Side-chain replacements in a helical minibinder against a bacterial cupin

A surface made largely of loops poses a chemical problem for a binder: exposed backbone and polar side chains give up contact with water when covered, while the nonpolar groups that might repay this cost are small and scattered. The site considered here, on a bacterial cupin type-2 domain-containing protein, was of this kind.

Target sequence: MQMNAHQVPFAAALDALTAQQRFAEVFVRGSLKVELYAPRGTDAQTPHLQDEVYIVQQGSGTYLCAGDHQRFGPGDLLFAAAGVQHRFLEFTDDLAVWVVFYGPDGGEQASTRTVMGQPHHEAQL

Starting binder, 65 residues: QSLREVLEGFERLERVRKSFEEAIRENPNNPEPYSPRHQKAMEVLERYAAERRRVLAEARRRQQQ

Predicted starting complex, target first:
């Protein structure tokens, strides 16, 4: 199965990985960069220049981000702002996540709210 | 784009650079600092640092005219 301008099948993205390199860039348009990431053993990643979103294709584990620990599973959306320390811990051997980088190096101006969850402190002007 | 906005962008990049340094210090056995991906990111950050220096120097010159 081959990738094209309108589709990146999961199986094709997974086939782009090797034993030595557990990520592959599979889509690029402007500042938008998408990888498939399937870490094994220890996730030793360092921070990234852009803001990033993970979408969990399969697997589960613990997501450490900015000192917080959160459990995750298939279908979850995870976020790391540019430069924020983050990694996967105690994750299953089948973990695979889409990684979406976007926006400028250094990240966007900080958001003051999460629309799905935590109330925000926007009124603390 | 105002000078303030430009400098705020550089401050975000400086925080990113400091985070890279902290990640290395916190795990000195981590092989990632030797990867091409990490080295390329550090090169990008150095270019931004040089640009920040140019922007500040130009602002200083205009203030003295």
């Amino acid at each position: 199965m081959q990738m094209n301008a309108h589709q990146v099948p999961f199986a094709a993205a997974l086939d782009a990985l090797t034993a030595q390199q557990r990520f592959a860039e599979v889509f690029v348009r402007g500042s938008l960069k998408v990888e498939l990431y399937a870490p094994r053993g220890t996730d030793a990643q360092t921070p990234h220049l852009q803001d990033e979103v993970y979408i969990v294709q399969q697997g589960s584990g613990t997501y450490l981000c900015a000192g917080d620990h959160q459990r995750f599973g298939p279908g979850d959306l995870l976020f790391a702002a540019a430069g924020v320390q983050h990694r996967f811990l105690e994750f299953t051997d089948d973990l695979a996540v889409w990684v979406v980088f976007y926006g400028p190096d250094g990240g966007e101006q900080a958001s003051t709210r999460t629309v799905m969850g935590q109330p925000h402190h926007e009124a603390q002007l | 784009q105002s000078l303030r906005e430009v400098l705020e962008g550089f401050e975000r990049l400086e925080r990113v650079r400091k985070s890279f340094e902290e990640a290395i210090r916190e795990n000195p056995n981590n092989p990632e600092p030797y990867s091409p991906r990490h080295q390329k990111a550090m090169e990008v950050l150095e270019r931004y640092a040089a640009e920040r220096r140019r922007v500040l120097a130009e602002a200083r010159r205009r203030q003295q005219q």

The binder met the site with two helices and their connecting loop. Each design was made from the current lead, initially this starting binder, and compared with it. All structures and outcomes were computed, and none was confirmed by experiment. Residues belong to the binder unless assigned to the target.

1. The first design combined Glu32Lys in the loop with Tyr48Leu in the second helix. Glu32 had rested against target Thr46, and Tyr48 had packed against and hydrogen-bonded to target Asp105. Predicted affinity fell sharply, and the complex could not be modelled with confidence. Leucine cannot supply tyrosine's hydrogen bond, but the charge reversal could equally have been responsible.

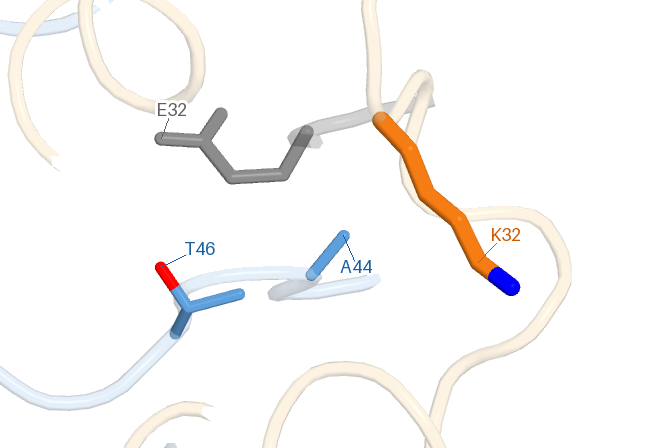
Glu32Lys, laid onto the lead's pose near target Ala44 and Thr46, with the old side chain gray, the new one orange and target residues blue. Dashes in these pictures mark polar contacts in a single prediction; the text counts only contacts that most of the models share.

2. Glu8Ala shortened a first-helix residue that had no steady contact with the target. Predicted binding was essentially unchanged. Alanine made no contact either, consistent with a position outside the interface.

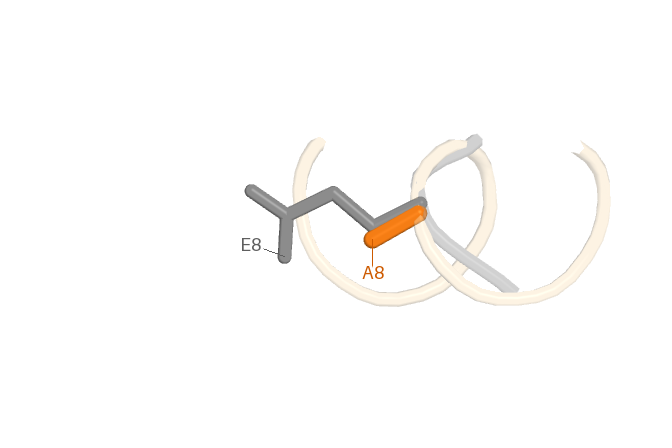
Glu8Ala, with no target residue close enough to be drawn.

3. Arg12Lys, Phe20Leu and Ala23Leu were introduced together in the first helix. Arg12 had touched target Gly106 and hydrogen-bonded to the backbone of target Gly107; Phe20 had covered target Pro47 and His48, and Ala23 had met the same proline. The modelled interaction became weaker, with no reliable pose. Loss of the guanidinium group or a poor fit of either leucine might explain this.

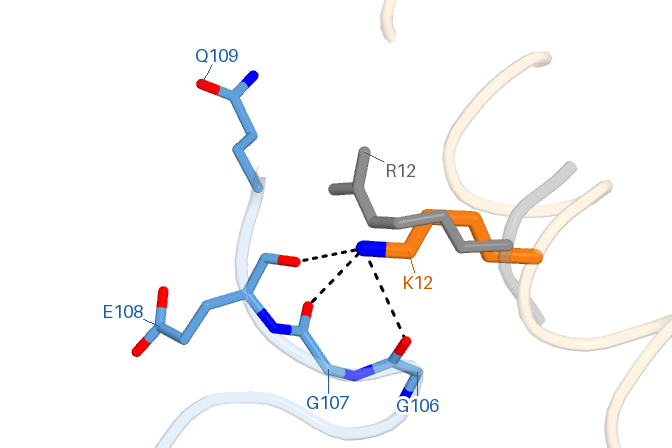
Arg12Lys beside target Gly106, Gly107, Glu108 and Gln109.

4. Leu13Val trimmed a first-helix side chain lying against target Asp105 and Gly106. Predicted affinity held about level. Valine reached only the aspartate, and Phe20 lost contact with target His48, so a smaller nonpolar group apparently sufficed.

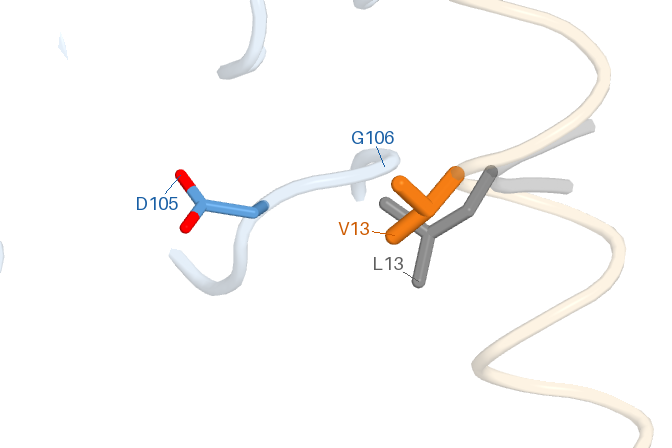
Leu13Val beside target Asp105 and Gly106.

5. Glu32Gln removed the charge from the loop residue touching target Thr46. The modelled interaction was about as strong as before. Glutamine kept that contact and added target Ala44, suggesting that a negative charge was dispensable here.

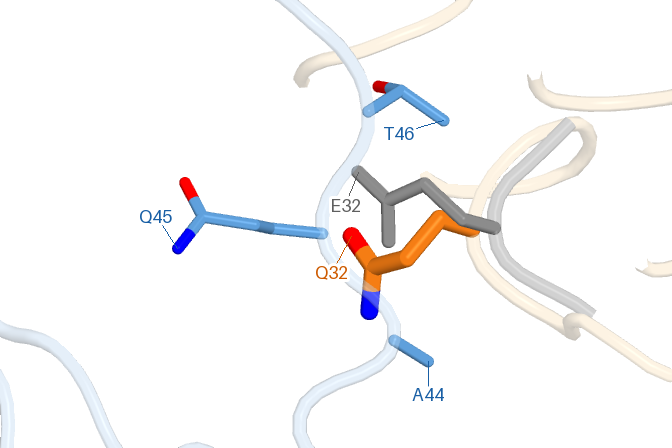
Glu32Gln beside target Ala44, Gln45 and Thr46.

6. Three charges were altered through Arg12Glu, Glu32Arg and Arg37Ala. Arg12 had engaged target Gly106 and Gly107, and Glu32 target Thr46; Arg37, in the second helix, had packed on target Phe23 and formed a salt bridge with target Glu35. This design was predicted to bind far more weakly, and its placement was uncertain. Neither glutamate nor alanine could reproduce the arginines' polar bonds, although the three effects could not be separated.

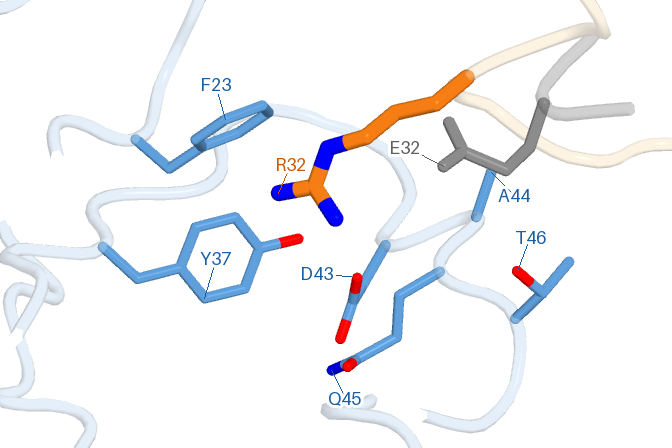
Glu32Arg, laid onto the lead's pose near target Phe23, Tyr37, Asp43, Ala44, Gln45 and Thr46.

7. Phe20Ser removed the aromatic ring from target Pro47 and His48. Predicted binding hardly moved. Serine only grazed target Thr46 and Pro47, and Ala23 lost its contact with the proline. The contacts did not explain why so much packing could be spared.

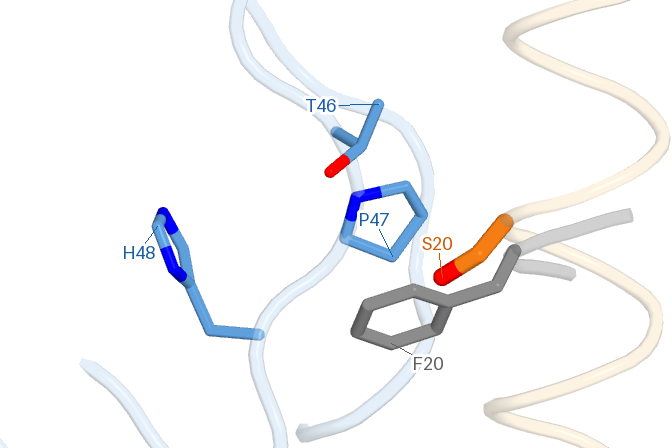
Phe20Ser beside target Thr46, Pro47 and His48.

8. Leu13Ala, Phe20Ala and Glu32Asp shortened three side chains that had met, respectively, target Asp105 and Gly106, target Pro47 and His48, and target Thr46. Predicted affinity dropped steeply, and no dependable pose emerged. Each position had tolerated a different single replacement, so either these particular residues fitted poorly or small losses accumulated.

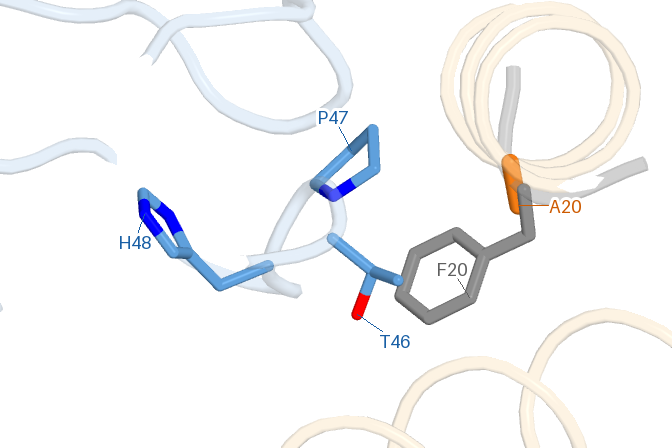
Phe20Ala beside target Thr46, Pro47 and His48.

9. Glu11Asn in the first helix, Asn27Glu in the loop and Leu56Ile in the second helix replaced residues with no steady target contact. Predicted binding was improved, and this design became the current lead. Glu27 formed a salt bridge with target Arg87 and Pro33 came to rest on target Thr46, while Asn11 and Ile56 made no lasting contact. The new charge pair was the likeliest contributor, though it was not tested alone.

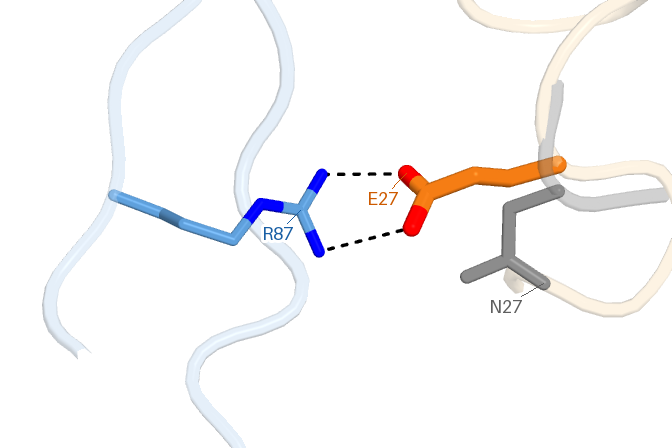
Asn27Glu beside target Arg87.

10. Val16Met and Phe20Val altered successive turns of the first helix. In the current lead, Val16 lay on target Ala82 and Gly83, and Phe20 on target Pro47 and His48. The modelled interaction became much weaker, leaving no trustworthy pose. Since serine had been tolerated at position 20, crowding by the longer methionine was plausible, but valine's lower helix propensity may also have mattered.

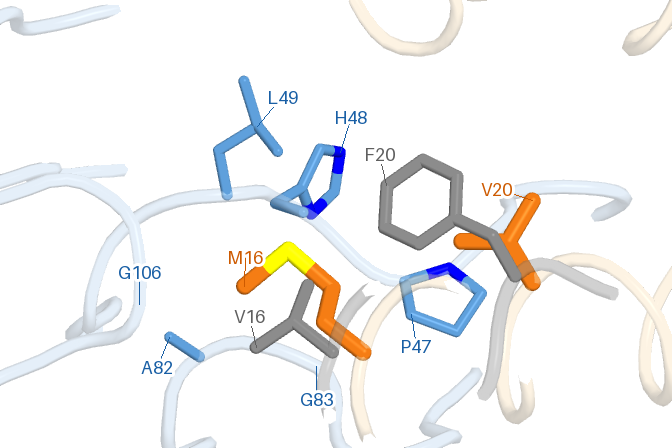
Val16Met and Phe20Val beside target Pro47, His48, Leu49, Ala82, Gly83 and Gly106.

11. His38Phe replaced a second-helix imidazole that both touched and hydrogen-bonded to target Thr46. Predicted binding was greatly reduced, and the binder could not be placed confidently. Phenylalanine offers a ring without a hydrogen-bonding group, and this particular lead may have depended on that bond.

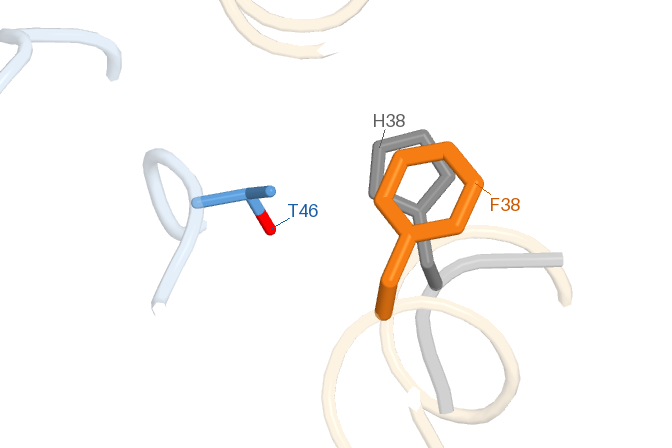
His38Phe beside target Thr46.

12. Glu32His placed a ring at the loop position adjoining target Thr46. Predicted affinity fell. Histidine touched target Ala44, Gln45 and Thr46 and hydrogen-bonded to the alanine's backbone, while Pro33 lost contact with the threonine. The ring may have gained these contacts by unsettling the rest of the loop.

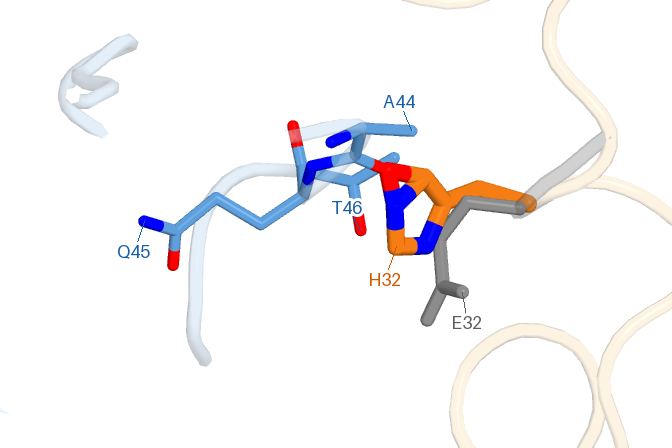
Glu32His beside target Ala44, Gln45 and Thr46.

13. Arg53Glu reversed a second-helix charge that had no steady partner on the target. No appreciable change in binding was predicted. Glutamate likewise found no partner, and was presumably too distant for its charge to matter.

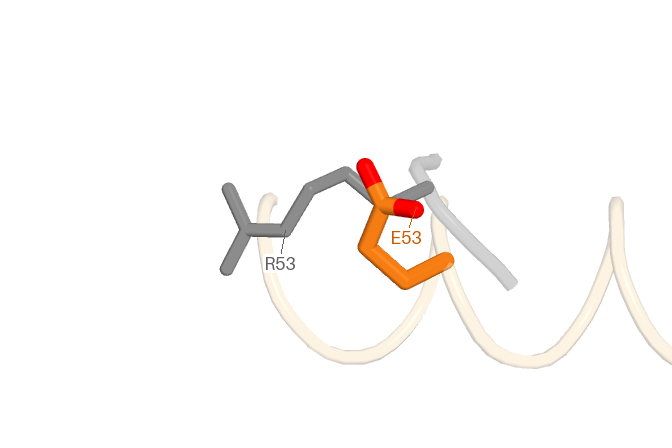
Arg53Glu, with no target residue close enough to be drawn.

14. Ser19Ala in the first helix accompanied Val44Arg in the second. Ser19 had touched target Gly83 and hydrogen-bonded to its backbone and to target Gln85; Val44 had packed on target Leu49. The design was predicted to bind more tightly and became the current lead. Ala19 kept only the packing on the glycine, whereas Arg44 formed a salt bridge with target Asp105 despite lying near the positive target Lys33. Val16 and Phe20 also gained contact with target Leu49. The salt bridge, the new packing or alanine's preference for helices may have outweighed the lost hydrogen bonds.

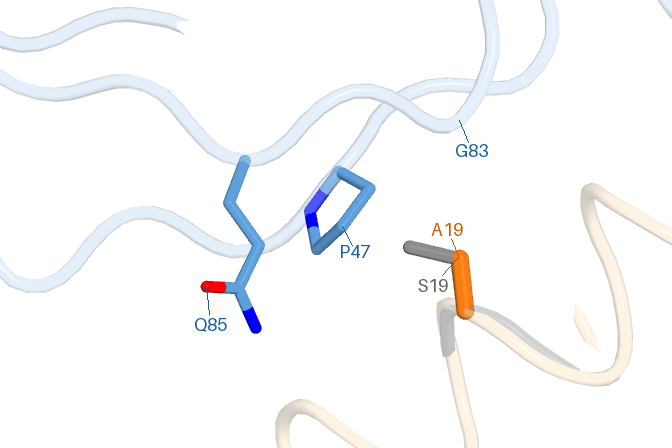
Ser19Ala beside target Pro47, Gly83 and Gln85.

15. Pro33Ala removed a rigid loop residue resting on target Thr46. The modelled interaction grew stronger, and the replacement was carried forward. Alanine only brushed the threonine, but Asn30 regained a hydrogen bond to the backbone of target Ala44, and Val16 exchanged target Leu49 for target Gly106. A less constrained loop probably allowed the binder to settle more favorably.

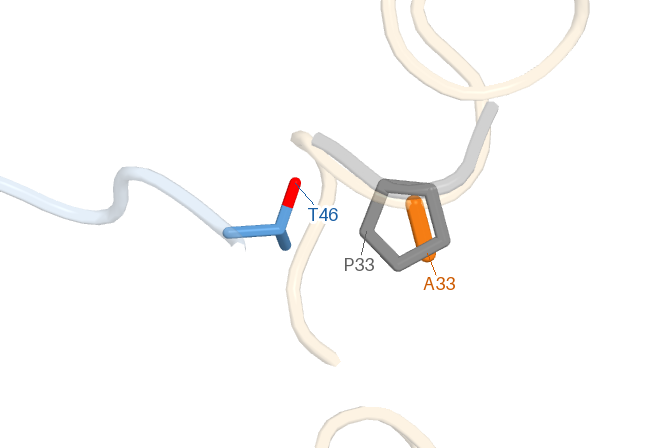
Pro33Ala beside target Thr46.

16. Leu13Asn put an amide of similar size where leucine had covered target Asp105 and Gly106. Predicted affinity fell a long way, with no credible pose. Given the earlier tolerance of valine, this position seemed to need nonpolar character; asparagine is costly to bury and also a poor helix former.

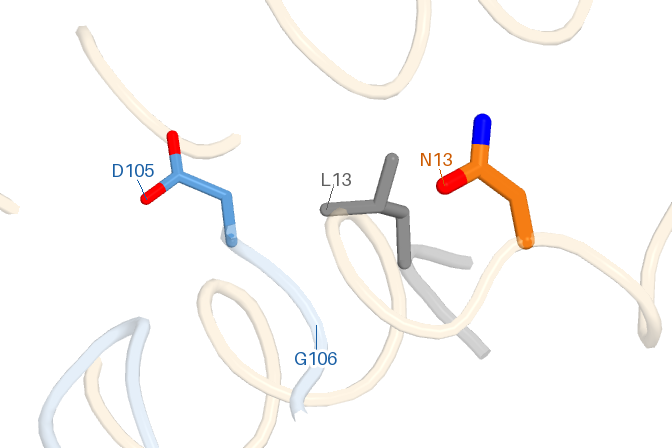
Leu13Asn, laid onto the lead's pose near target Asp105 and Gly106.

17. Gly9Gln and Glu22Gln in the first helix were combined with His38Phe. Gly9 had made no steady contact, Glu22 had just reached target Gln85, and His38 had packed against and hydrogen-bonded to target Thr46. Predicted binding was about the same, and the current lead was retained. Neither glutamine held a contact, while Phe38 packed on the threonine without the hydrogen bond. In contrast to design 11, that bond was dispensable, perhaps because the intervening or accompanying replacements compensated.

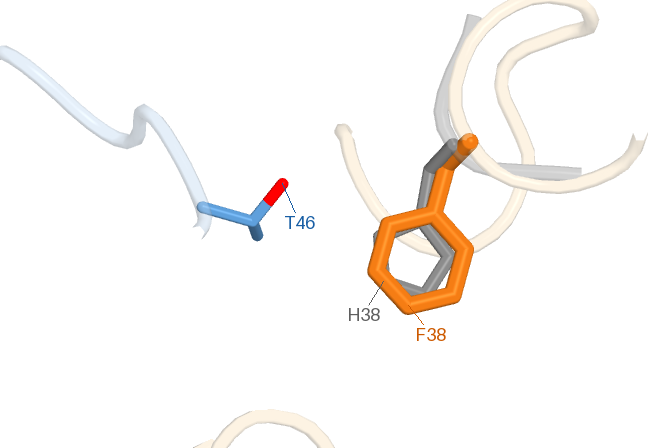
His38Phe beside target Thr46.

18. Arg37Trp replaced the residue that lay on target Phe23 and paired with target Glu35. The design was predicted to bind more weakly. Tryptophan preserved the packing but lost the salt bridge, suggesting that aromatic bulk could not substitute for complementary charge.

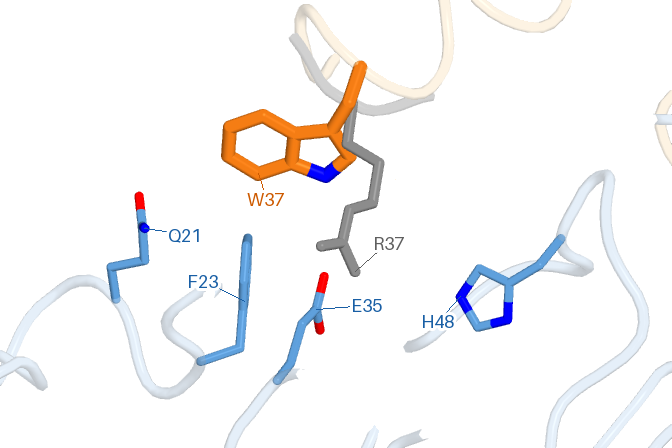
Arg37Trp beside target Gln21, Phe23, Glu35 and His48.

19. Leu45Asn introduced a polar group at a second-helix position packed against target Leu49. The modelled interaction weakened severely, and the pose was left in doubt. The amide probably disrupted a hydrophobic contact and may also have destabilized the helix.

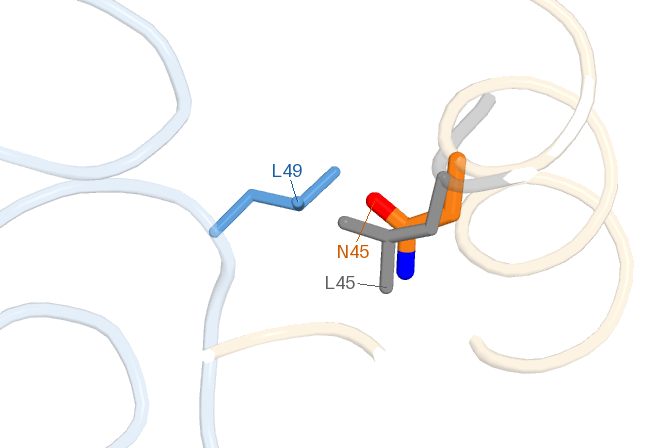
Leu45Asn beside target Leu49.

The best design overall was design 15, carrying Glu11Asn, Ser19Ala, Asn27Glu, Pro33Ala, Val44Arg and Leu56Ile. It was predicted to bind far more tightly than the starting binder, with a confidently modelled interface.

Final binder: QSLREVLEGFNRLERVRKAFEEAIREEPNNPEAYSPRHQKAMERLERYAAERRRVIAEARRRQQQ

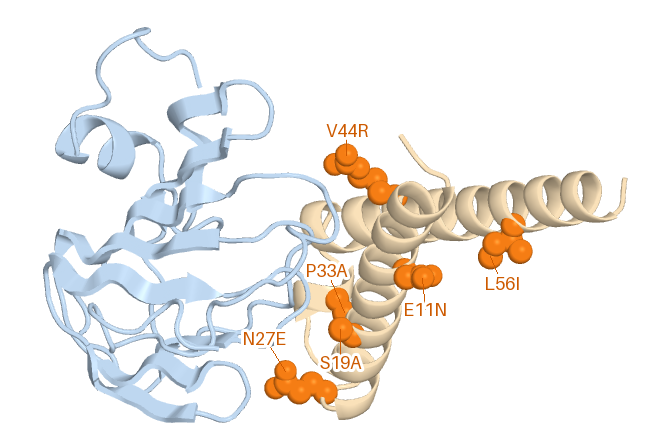
The final complex, with the target pale blue, the binder pale orange and side chains that differ from the start shown as orange spheres.

For this target, the predictions favored a nonpolar center bordered by complementary charges. The center included Leu45 and Ala41 against target Leu49, leucine or valine at position 13 against target Asp105, and Val16 against target Ala82 and Gly83. Phe20 added packing but tolerated serine. At the border, the predictions favored Arg37 opposite target Glu35 and, with less certain individual credit, Glu27 opposite target Arg87 and Arg44 opposite target Asp105. Arg12 and Tyr48 supplied hydrogen bonds to target Gly107 and Asp105, respectively, but were never replaced alone. Near target Thr46, the favored residues were alanine at position 33, glutamate or glutamine at 32, and histidine at 38, where phenylalanine was tolerated in only one setting. The predictions argued against asparagine at 13 or 45, histidine at 32, and trading the charge of Arg37 for an aromatic ring.